Target, a thioredoxin domain-containing protein from Thioalkalivibrio: MDKFMMIRNPILAAFGLAAAMLFAGPAQAELERVTDLQALKDNGERKPTVVMFTAENCPYCELAKEAHLGPMSRDEAHSDVNILMVEMNGEEVRDFDGDTMRGSELGNRYGARVTPTLVAFDAEGNPVGRPLVGIPNEELYRSQVRMRINAAREGS

Starting design, an 82-residue minibinder: MFDRALRLLDEYAEGADDDLEQYNLRARSERYTFLGSFKVPSQEIAEEVAEAFREELAEYFGLDPDDWETEVRLASESPDLQ

Computed backbone of the complex, before any changes:
Amino acid sequence: MDKFMMIRNPILAAFGLAAAMLFAGPAQAELERVTDLQALKDNGERKPTVVMFTAENCPYCELAKEAHLGPMSRDEAHSDVNILMVEMNGEEVRDFDGDTMRGSELGNRYGARVTPTLVAFDAEGNPVGRPLVGIPNEELYRSQVRMRINAAREGS
Amino acid sequence: MFDRALRLLDEYAEGADDDLEQYNLRARSERYTFLGSFKVPSQEIAEEVAEAFREELAEYFGLDPDDWETEVRLASESPDLQ
């Protein structure tokens, strides 16, 4: 059925090249996923961090990542801040204080019952400000994220 | 903010993870659209949570709850709800 024209395009002789170009594209799906927040402190960098807590099969998480957080994380204006994601799943993660737990339990520790939820941390790994729960309004989302970035810069 | 909705989610999250399903919520007013996903055991409970969000969103934005419409559905049935 020709209704799925998008997958038809990969049948071209340049299929491998198109895949390579998609892979080398703006990396809009490239928001760094981390499992070890303590390592951010231990490598000698004292940067504030904004964490998006995310879940598998979460379209609003993909929207936040692809349209907003990914691009923001690559913007030189935010090079002084880690903008990262933690998956709320069964995989083991390490909090800033060294505690290890499941990713779902880490999100719960910081009140991330809704995905996405953003939590800002100062350079010492202390949570600051109020979490950004969900996407309260897509047009305002970046400004809401910037407020958390600024709170993380200022510290607790 | 969202203290009531988050408290409800905490209560229902104390069950086994295997009993929870992911729901996608869209709450809209004339000027604002809230999007968020969460896990609860049933559609009935998801709607209870959505109602708490509607009330708290109205409070947060200084609007009447009646100015907000909510739609909450299983993620597996409505992956494109936006």
């Amino acid at each position: 059925m020709d209704k799925f024209m998008m997958i038809r395009n990969p049948i071209l002789a340049a299929f491998g090249l198109a895949a390579a170009m998609l892979f080398a594209g703006p990396a809009q799906a490239e928001l760094e996923r981390v499992t070890d927040l303590q390592a951010l402190k231990d490598n000698g960098e004292r940067k504030p961090t904004v964490v998006m807590f995310t879940a598998e099969n979460c379209p609003y998480c993909e929207l936040a990542k692809e349209a907003h957080l990914g691009p923001m994380s690559r913007d030189e204006a935010h090079s002084d801040v880690n903008i990262l994601m933690v998956e709320m799943n069964g995989e083991e993660v390490r909090d800033f204080d060294g505690d290890t737990m499941r990713g779902s339990e880490l999100g719960n520790r910081y009140g991330a019952r809704v995905t996405p939820t953003l939590v800002a941390f100062d350079a010492e790994g202390n949570p600051v400000g109020r979490p950004l729960v969900g996407i309260p309004n897509e047009e305002l989302y970046r400004s809401q994220v910037r407020m958390r970035i600024n709170a993380a810069r200022e510290g607790s | 903010m969202f203290d009531r909705a988050l408290r409800l989610l905490d209560e229902y999250a104390e069950g086994a993870d295997d009993d929870l399903e992911q729901y996608n919520l869209r709450a809209r007013s004339e000027r604002y659209t809230f999007l968020g996903s969460f896990k609860v055991p049933s559609q009935e409970i998801a709607e209870e949570v959505a109602e708490a969000f509607r009330e708290e969103l109205a409070e947060y934005f200084g609007l009447d709850p009646d100015d907000w419409e909510t739609e909450v559905r299983l993620a597996s049935e409505s992956p494109d709800l936006q």

The site comprised target Ala55 to Tyr60, Arg113 to Thr115 and the loop from Val133 to Asn137. The binder's second strand paired with the target backbone through Thr33, Leu35 and Ser37, while its first helix lay against target Arg113. All structures and binding effects here were modelled, and nothing was tested experimentally. Each candidate was compared with the parent sequence, the best design up to that point.

The first candidate, phenylalanine 34 to methionine with phenylalanine 38 to leucine, was predicted to bind far worse. Phe34 had covered target Val133, Gly134 and Pro136, whereas methionine held only Val133. Leu38 gained target Val114, but the flat ring at 34 may have mattered more.

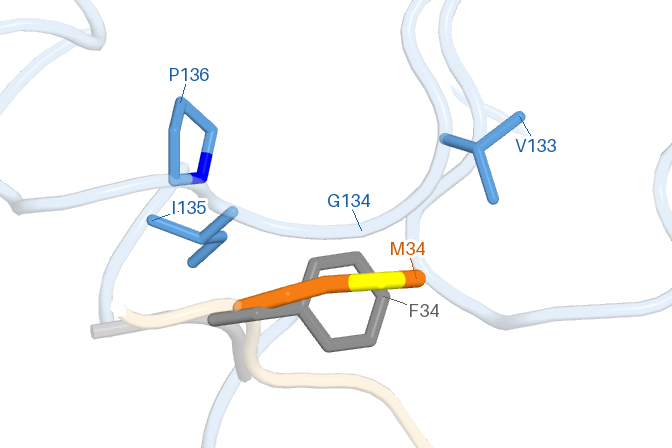
Phenylalanine 34 to methionine beside target Val133 to Pro136, with the old side chain gray, the new one orange and target residues blue. Each close-up shows one of several predicted models, with close polar atoms joined by dashes; a bond that most other predictions lack is treated as absent in the text.

Phenylalanine 34 to tyrosine, leucine 35 to tyrosine and glycine 36 to alanine left predicted binding about the same. Tyr34 kept the ring's packing, added target Ile135 and hydrogen-bonded to the backbone of target Val133. Tyr35 preserved leucine's contacts, and Ala36 only grazed the target. With no net gain, the parent sequence stayed.

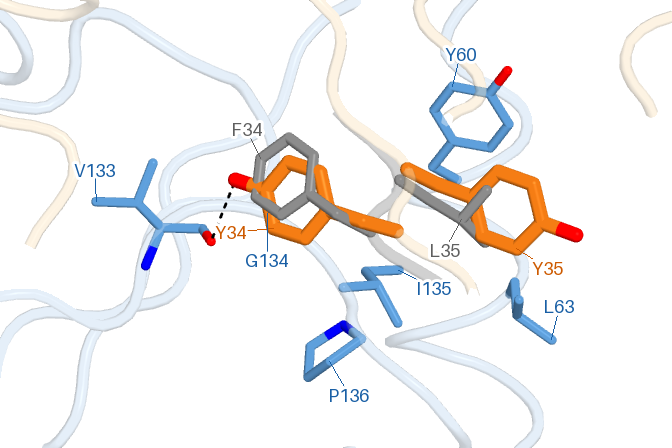
Tyrosine replacing Phe34 and Leu35, with target Tyr60, Leu63 and Val133 to Pro136.

Changing phenylalanine 2 to tyrosine and aspartate 10 to glutamate made little difference to predicted binding. Tyr2 still rested on target Val133. Glu10 packed against target Arg113 without aspartate's salt bridge, suggesting that the bridge was dispensable.

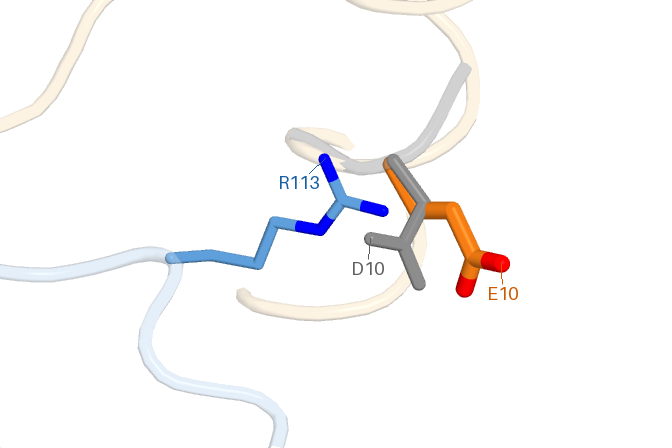
Aspartate 10 to glutamate beside target Arg113.

A candidate with aspartate 10 to glycine, phenylalanine 34 to lysine and alanine 75 to valine was predicted to bind much worse. Gly10 all but lost target Arg113, and glycine tends to destabilize helices. Lys34 left target Val133 and Gly134 for Pro136 and Asn137, plausibly uncovering a nonpolar patch. Val75 gained packing on target Asn57.

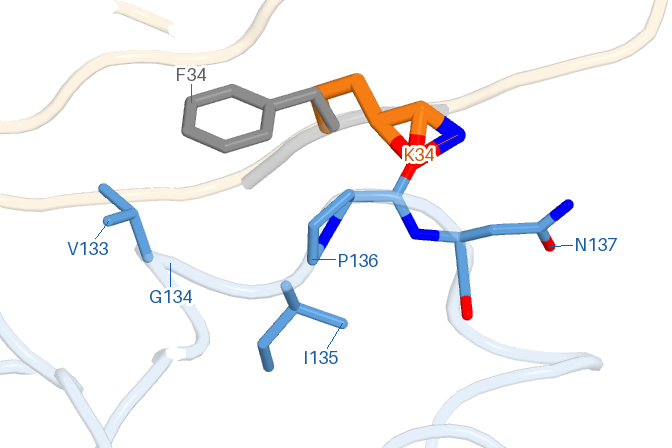
Phenylalanine 34 to lysine along target Val133 to Asn137.

With methionine 1 to isoleucine and phenylalanine 2 to asparagine, the design was predicted to bind worse. Neither new residue held a steady contact. Met1 had only brushed target Arg130, so the likelier cost was losing the ring on target Val133, although binder Leu6 now packed there.

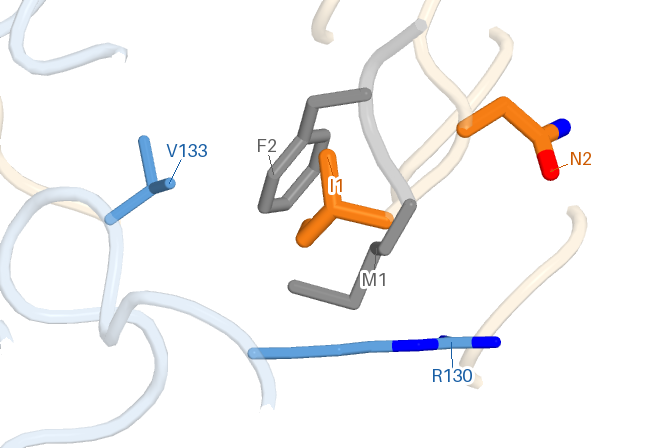
Methionine 1 to isoleucine and phenylalanine 2 to asparagine, with target Arg130 and Val133.

Predicted binding was essentially unchanged by tyrosine 32 to tryptophan and proline 79 to leucine. The larger ring kept target Asn137 and reached Leu140, while position 79 lost a marginal contact with target Pro59.

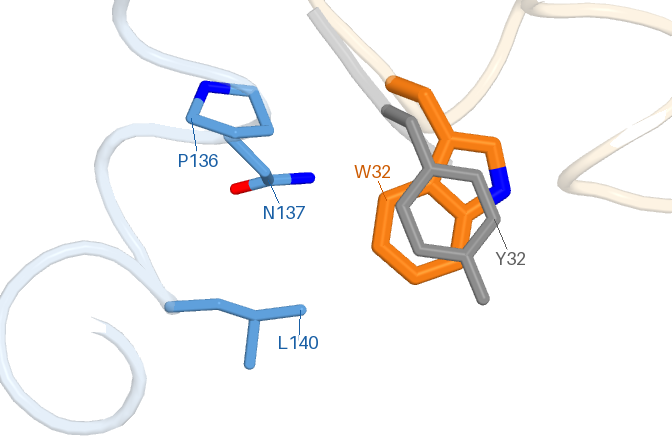
Tyrosine 32 to tryptophan near target Pro136, Asn137 and Leu140.

Leucine 6 to tyrosine, paired with arginine 31 to lysine, was predicted to bind worse. Where leucine had made only light contact, Tyr6 packed on target Arg113, Val114 and Val133 and hydrogen-bonded to the Gly111 backbone. However, binder Asp10 stopped packing on Arg113, and position 31 lost its backbone hydrogen bond to target Asn137, perhaps outweighing those gains.

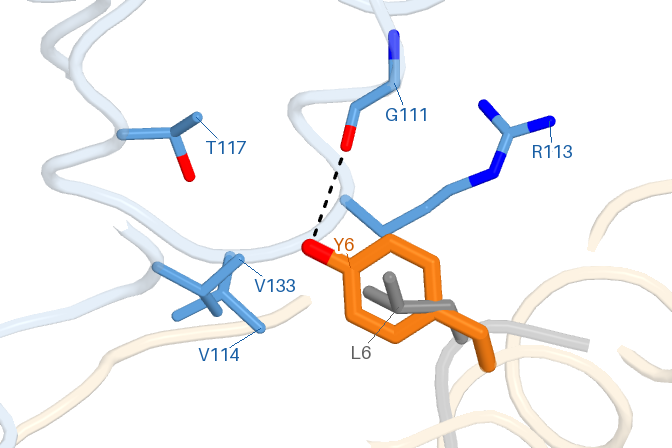
Leucine 6 to tyrosine among target Gly111, Arg113, Val114 and Val133.

The model predicted far worse binding for aspartate 10 to glutamate with serine 37 to phenylalanine. Since Glu10 had been tolerated earlier, suspicion fell on Phe37. It kept the backbone pairing with target Thr115 but pressed against Ala55, Asn57 and Cys58. Binder Gln22 and Leu25 lost their hydrogen bonds to target Asn57 and Tyr60, as though the ring had crowded them away.

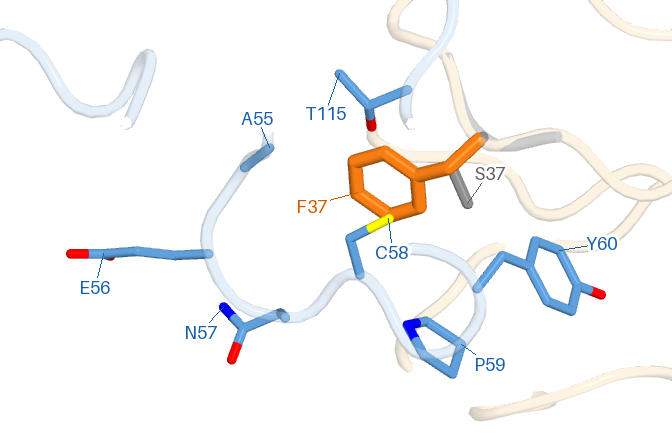
Serine 37 to phenylalanine beside target Ala55 to Tyr60 and Thr115.

Methionine 1 to glutamine together with asparagine 24 to histidine was predicted to bind better, and became the parent sequence. Gln1 made no steady contact. His24 packed on target Pro59 and Tyr60 as asparagine had, and binder Thr33 gained a backbone hydrogen bond to target Asn137. Histidine's ring may have suited those two cyclic side chains, but neither replacement was tested alone.

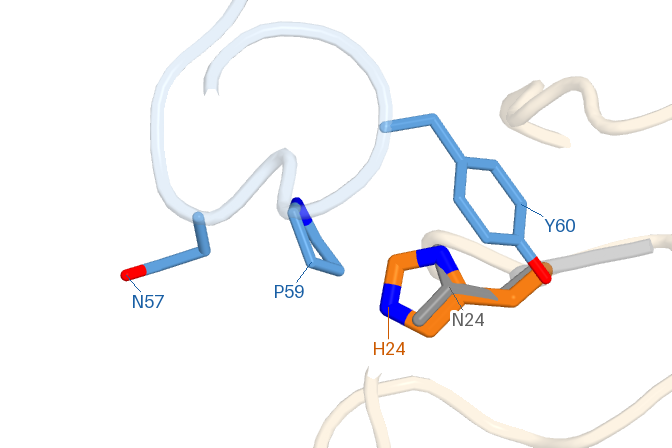
Asparagine 24 to histidine with target Asn57, Pro59 and Tyr60.

After leucine 25 to isoleucine and serine 37 to glutamate, the design was predicted to bind far worse. Position 25 lost its backbone hydrogen bond to target Tyr60. Glu37 still paired with target Thr115 but now lay against Cys58 and Tyr60, again suggesting little room for anything larger than serine.

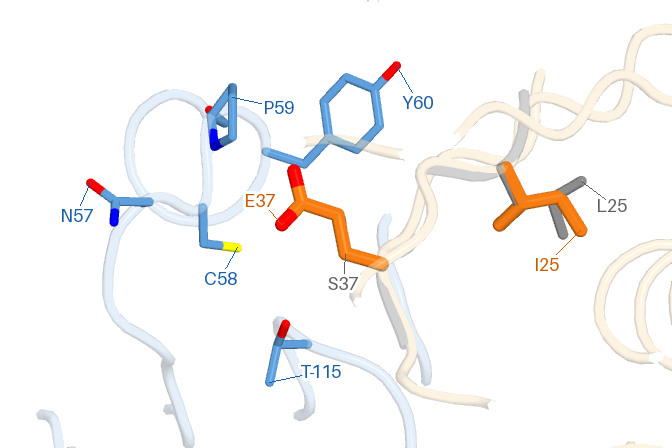
Leucine 25 to isoleucine and serine 37 to glutamate near target Cys58, Tyr60 and Thr115.

Phenylalanine 34 to leucine plus leucine 35 to valine was predicted to bind much worse. Leu34 retained target Gly134 and Pro136, and Val35 added packing on target Ile135, so the local contacts offered little explanation. Elsewhere, binder His24 and Leu25 lost their hold on target Tyr60, possibly because the smaller side chains changed how the strand sat.

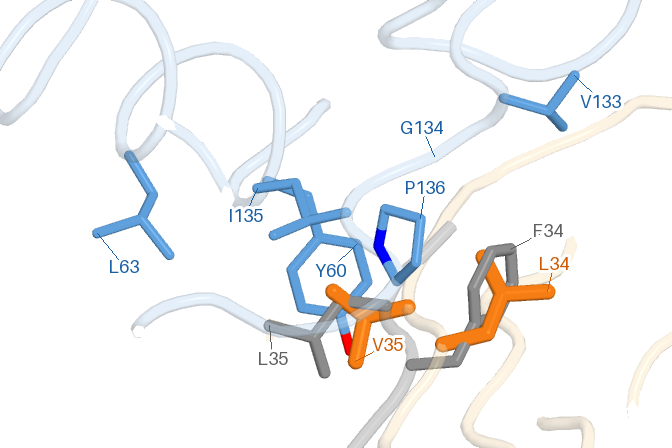
Phenylalanine 34 to leucine and leucine 35 to valine, with target Tyr60 and Val133 to Pro136.

Far worse binding was predicted for leucine 9 to tryptophan, aspartate 10 to tyrosine and phenylalanine 38 to tyrosine. Trp9 and Tyr10 both packed on target Arg113, but the salt bridge disappeared, as did the bond from binder Thr33 to target Asn137. Tyr38 gained target Val114. The added bulk may have overfilled this side of the interface.

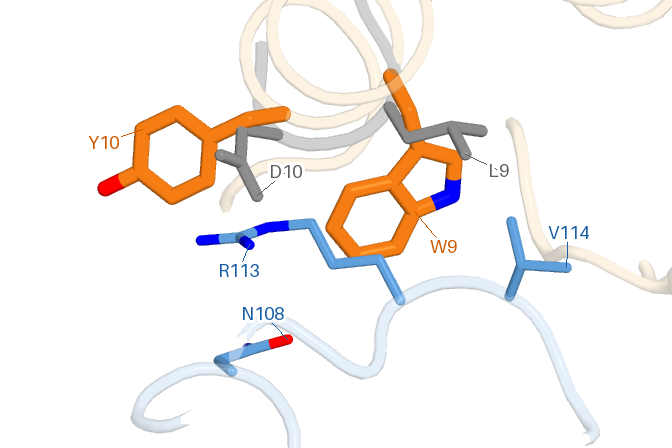
Leucine 9 to tryptophan and aspartate 10 to tyrosine, with target Asn108, Arg113 and Val114.

Alanine 13 to aspartate and arginine 73 to alanine had no clear effect on predicted binding. Position 13 traded a faint contact with target Arg113 for one with Asn108, and position 73 had no steady contact before or after.

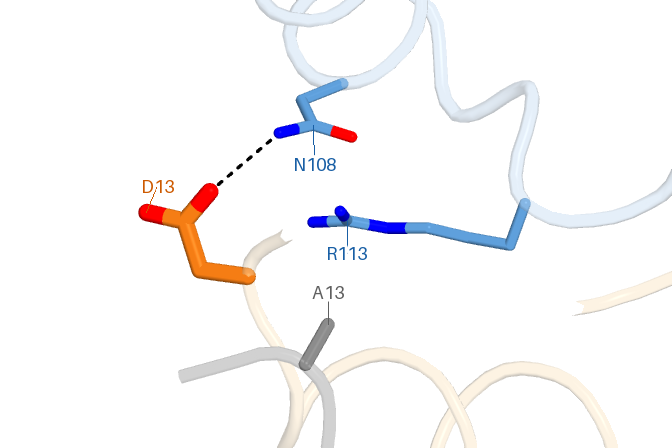
Alanine 13 to aspartate near target Asn108 and Arg113.

Combining aspartate 3 to glycine, leucine 9 to tyrosine and leucine 35 to phenylalanine gave a design predicted to bind far worse. Tyr9 and Phe35 kept their predecessors' contacts, though binder Leu25 lost its bond to target Tyr60. Tyrosine had been tolerated at 35, so the ring at 9 or a helix loosened by Gly3 seemed likelier causes.

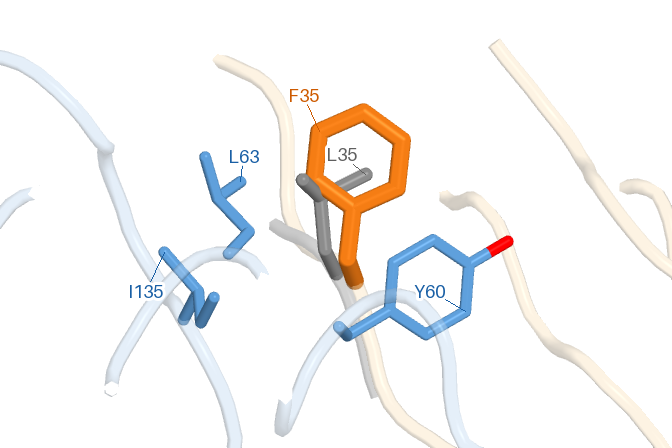
Leucine 35 to phenylalanine with target Tyr60, Leu63 and Ile135.

The candidate carrying leucine 9 to isoleucine, tyrosine 12 to lysine and leucine 81 to phenylalanine was predicted to bind better, and took over as the parent sequence. Ile9 stayed on target Arg113, and position 12 remained without steady contact. Position 81 exchanged packing on target Pro59 for a backbone hydrogen bond to target Tyr60, which lost its bond to binder Leu25 but gained packing from binder Gln82. Binder Leu6 also reached target Val133. No single replacement could be credited.

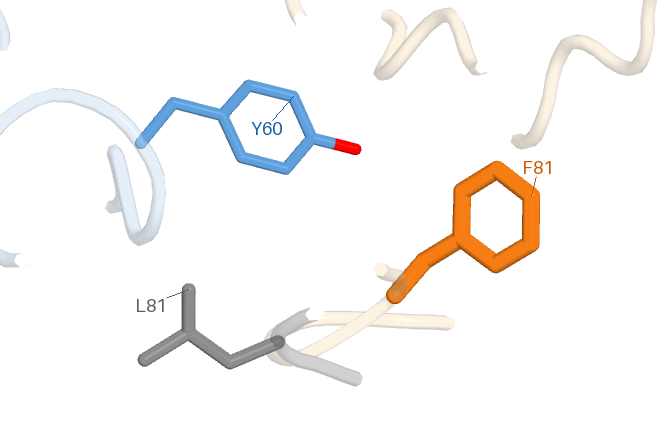
Leucine 81 to phenylalanine beside target Tyr60, with the old binder laid onto the new pose.

Aspartate 18 to glycine with glutamate 71 to alanine was predicted to bind much worse. Neither original residue had steadily touched the target, and the candidate could not be placed reliably, so the cause remained unknown.

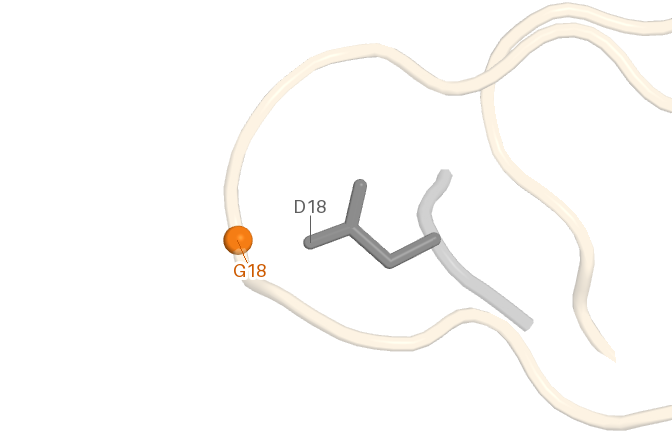
Aspartate 18 to glycine, laid onto the earlier design's pose, with no target residue nearby.

Worse binding was predicted for glycine 15 to glutamate, valine 49 to isoleucine and glutamate 69 to threonine. None made steady target contact before or after. Binder Gln22 lost a hydrogen bond to the backbone of target Glu56, and binder Gln82 left target Tyr60, hinting at an indirect effect through the fold.

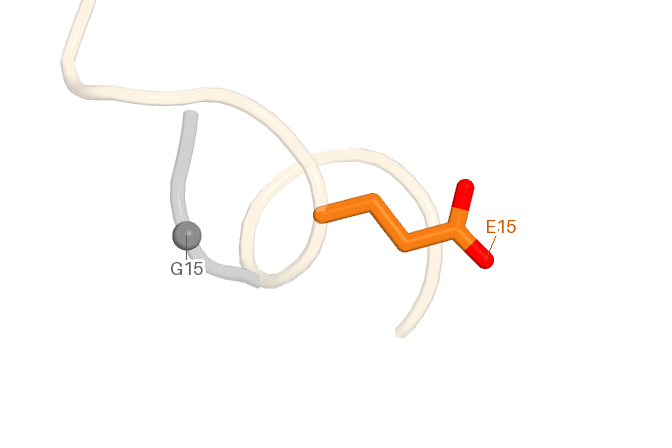
Glycine 15 to glutamate, with no target residue in range.

Glutamate 44 to alanine and glutamate 55 to leucine left predicted binding roughly level. Both positions lay in the binder's second helix and had no steady target contact in either form.

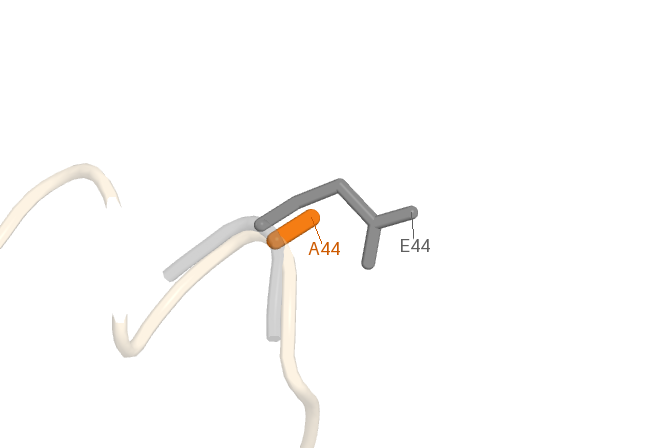
Glutamate 44 to alanine, with no target residue close by.

The best design overall carried Gln1, Ile9, Lys12, His24 and Phe81. It had a confidently modelled interface and was predicted to bind better than the starting design.

Final sequence: QFDRALRLIDEKAEGADDDLEQYHLRARSERYTFLGSFKVPSQEIAEEVAEAFREELAEYFGLDPDDWETEVRLASESPDFQ

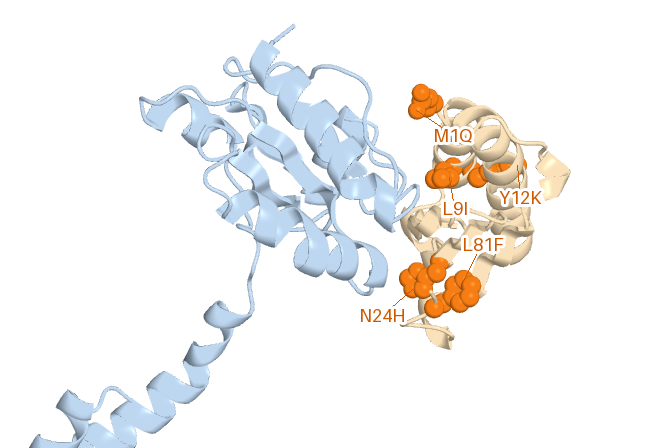
The final complex, with the target pale blue, the binder pale orange and the changed side chains as orange spheres.

For this target, the predictions favored a binder strand paired with target Ile135 and Thr115 through positions 35 and 37. They favored an aromatic ring at 34, over target Gly134 to Pro136, and a small serine at 37. Around target Pro59 and Tyr60, the best design placed His24, Leu35 and its tail. On the other side, they favored a ring at 2 against target Val133, and leucine or isoleucine at 9 with an acidic residue at 10 against target Arg113.

Replacements to avoid, although all were tested in combination, were nonaromatic residues at 34, larger ones at 37, rings at 9 and glycine in the first helix. Extra contacts alone did not reliably improve predicted binding, and positions away from the target were not always safe to change.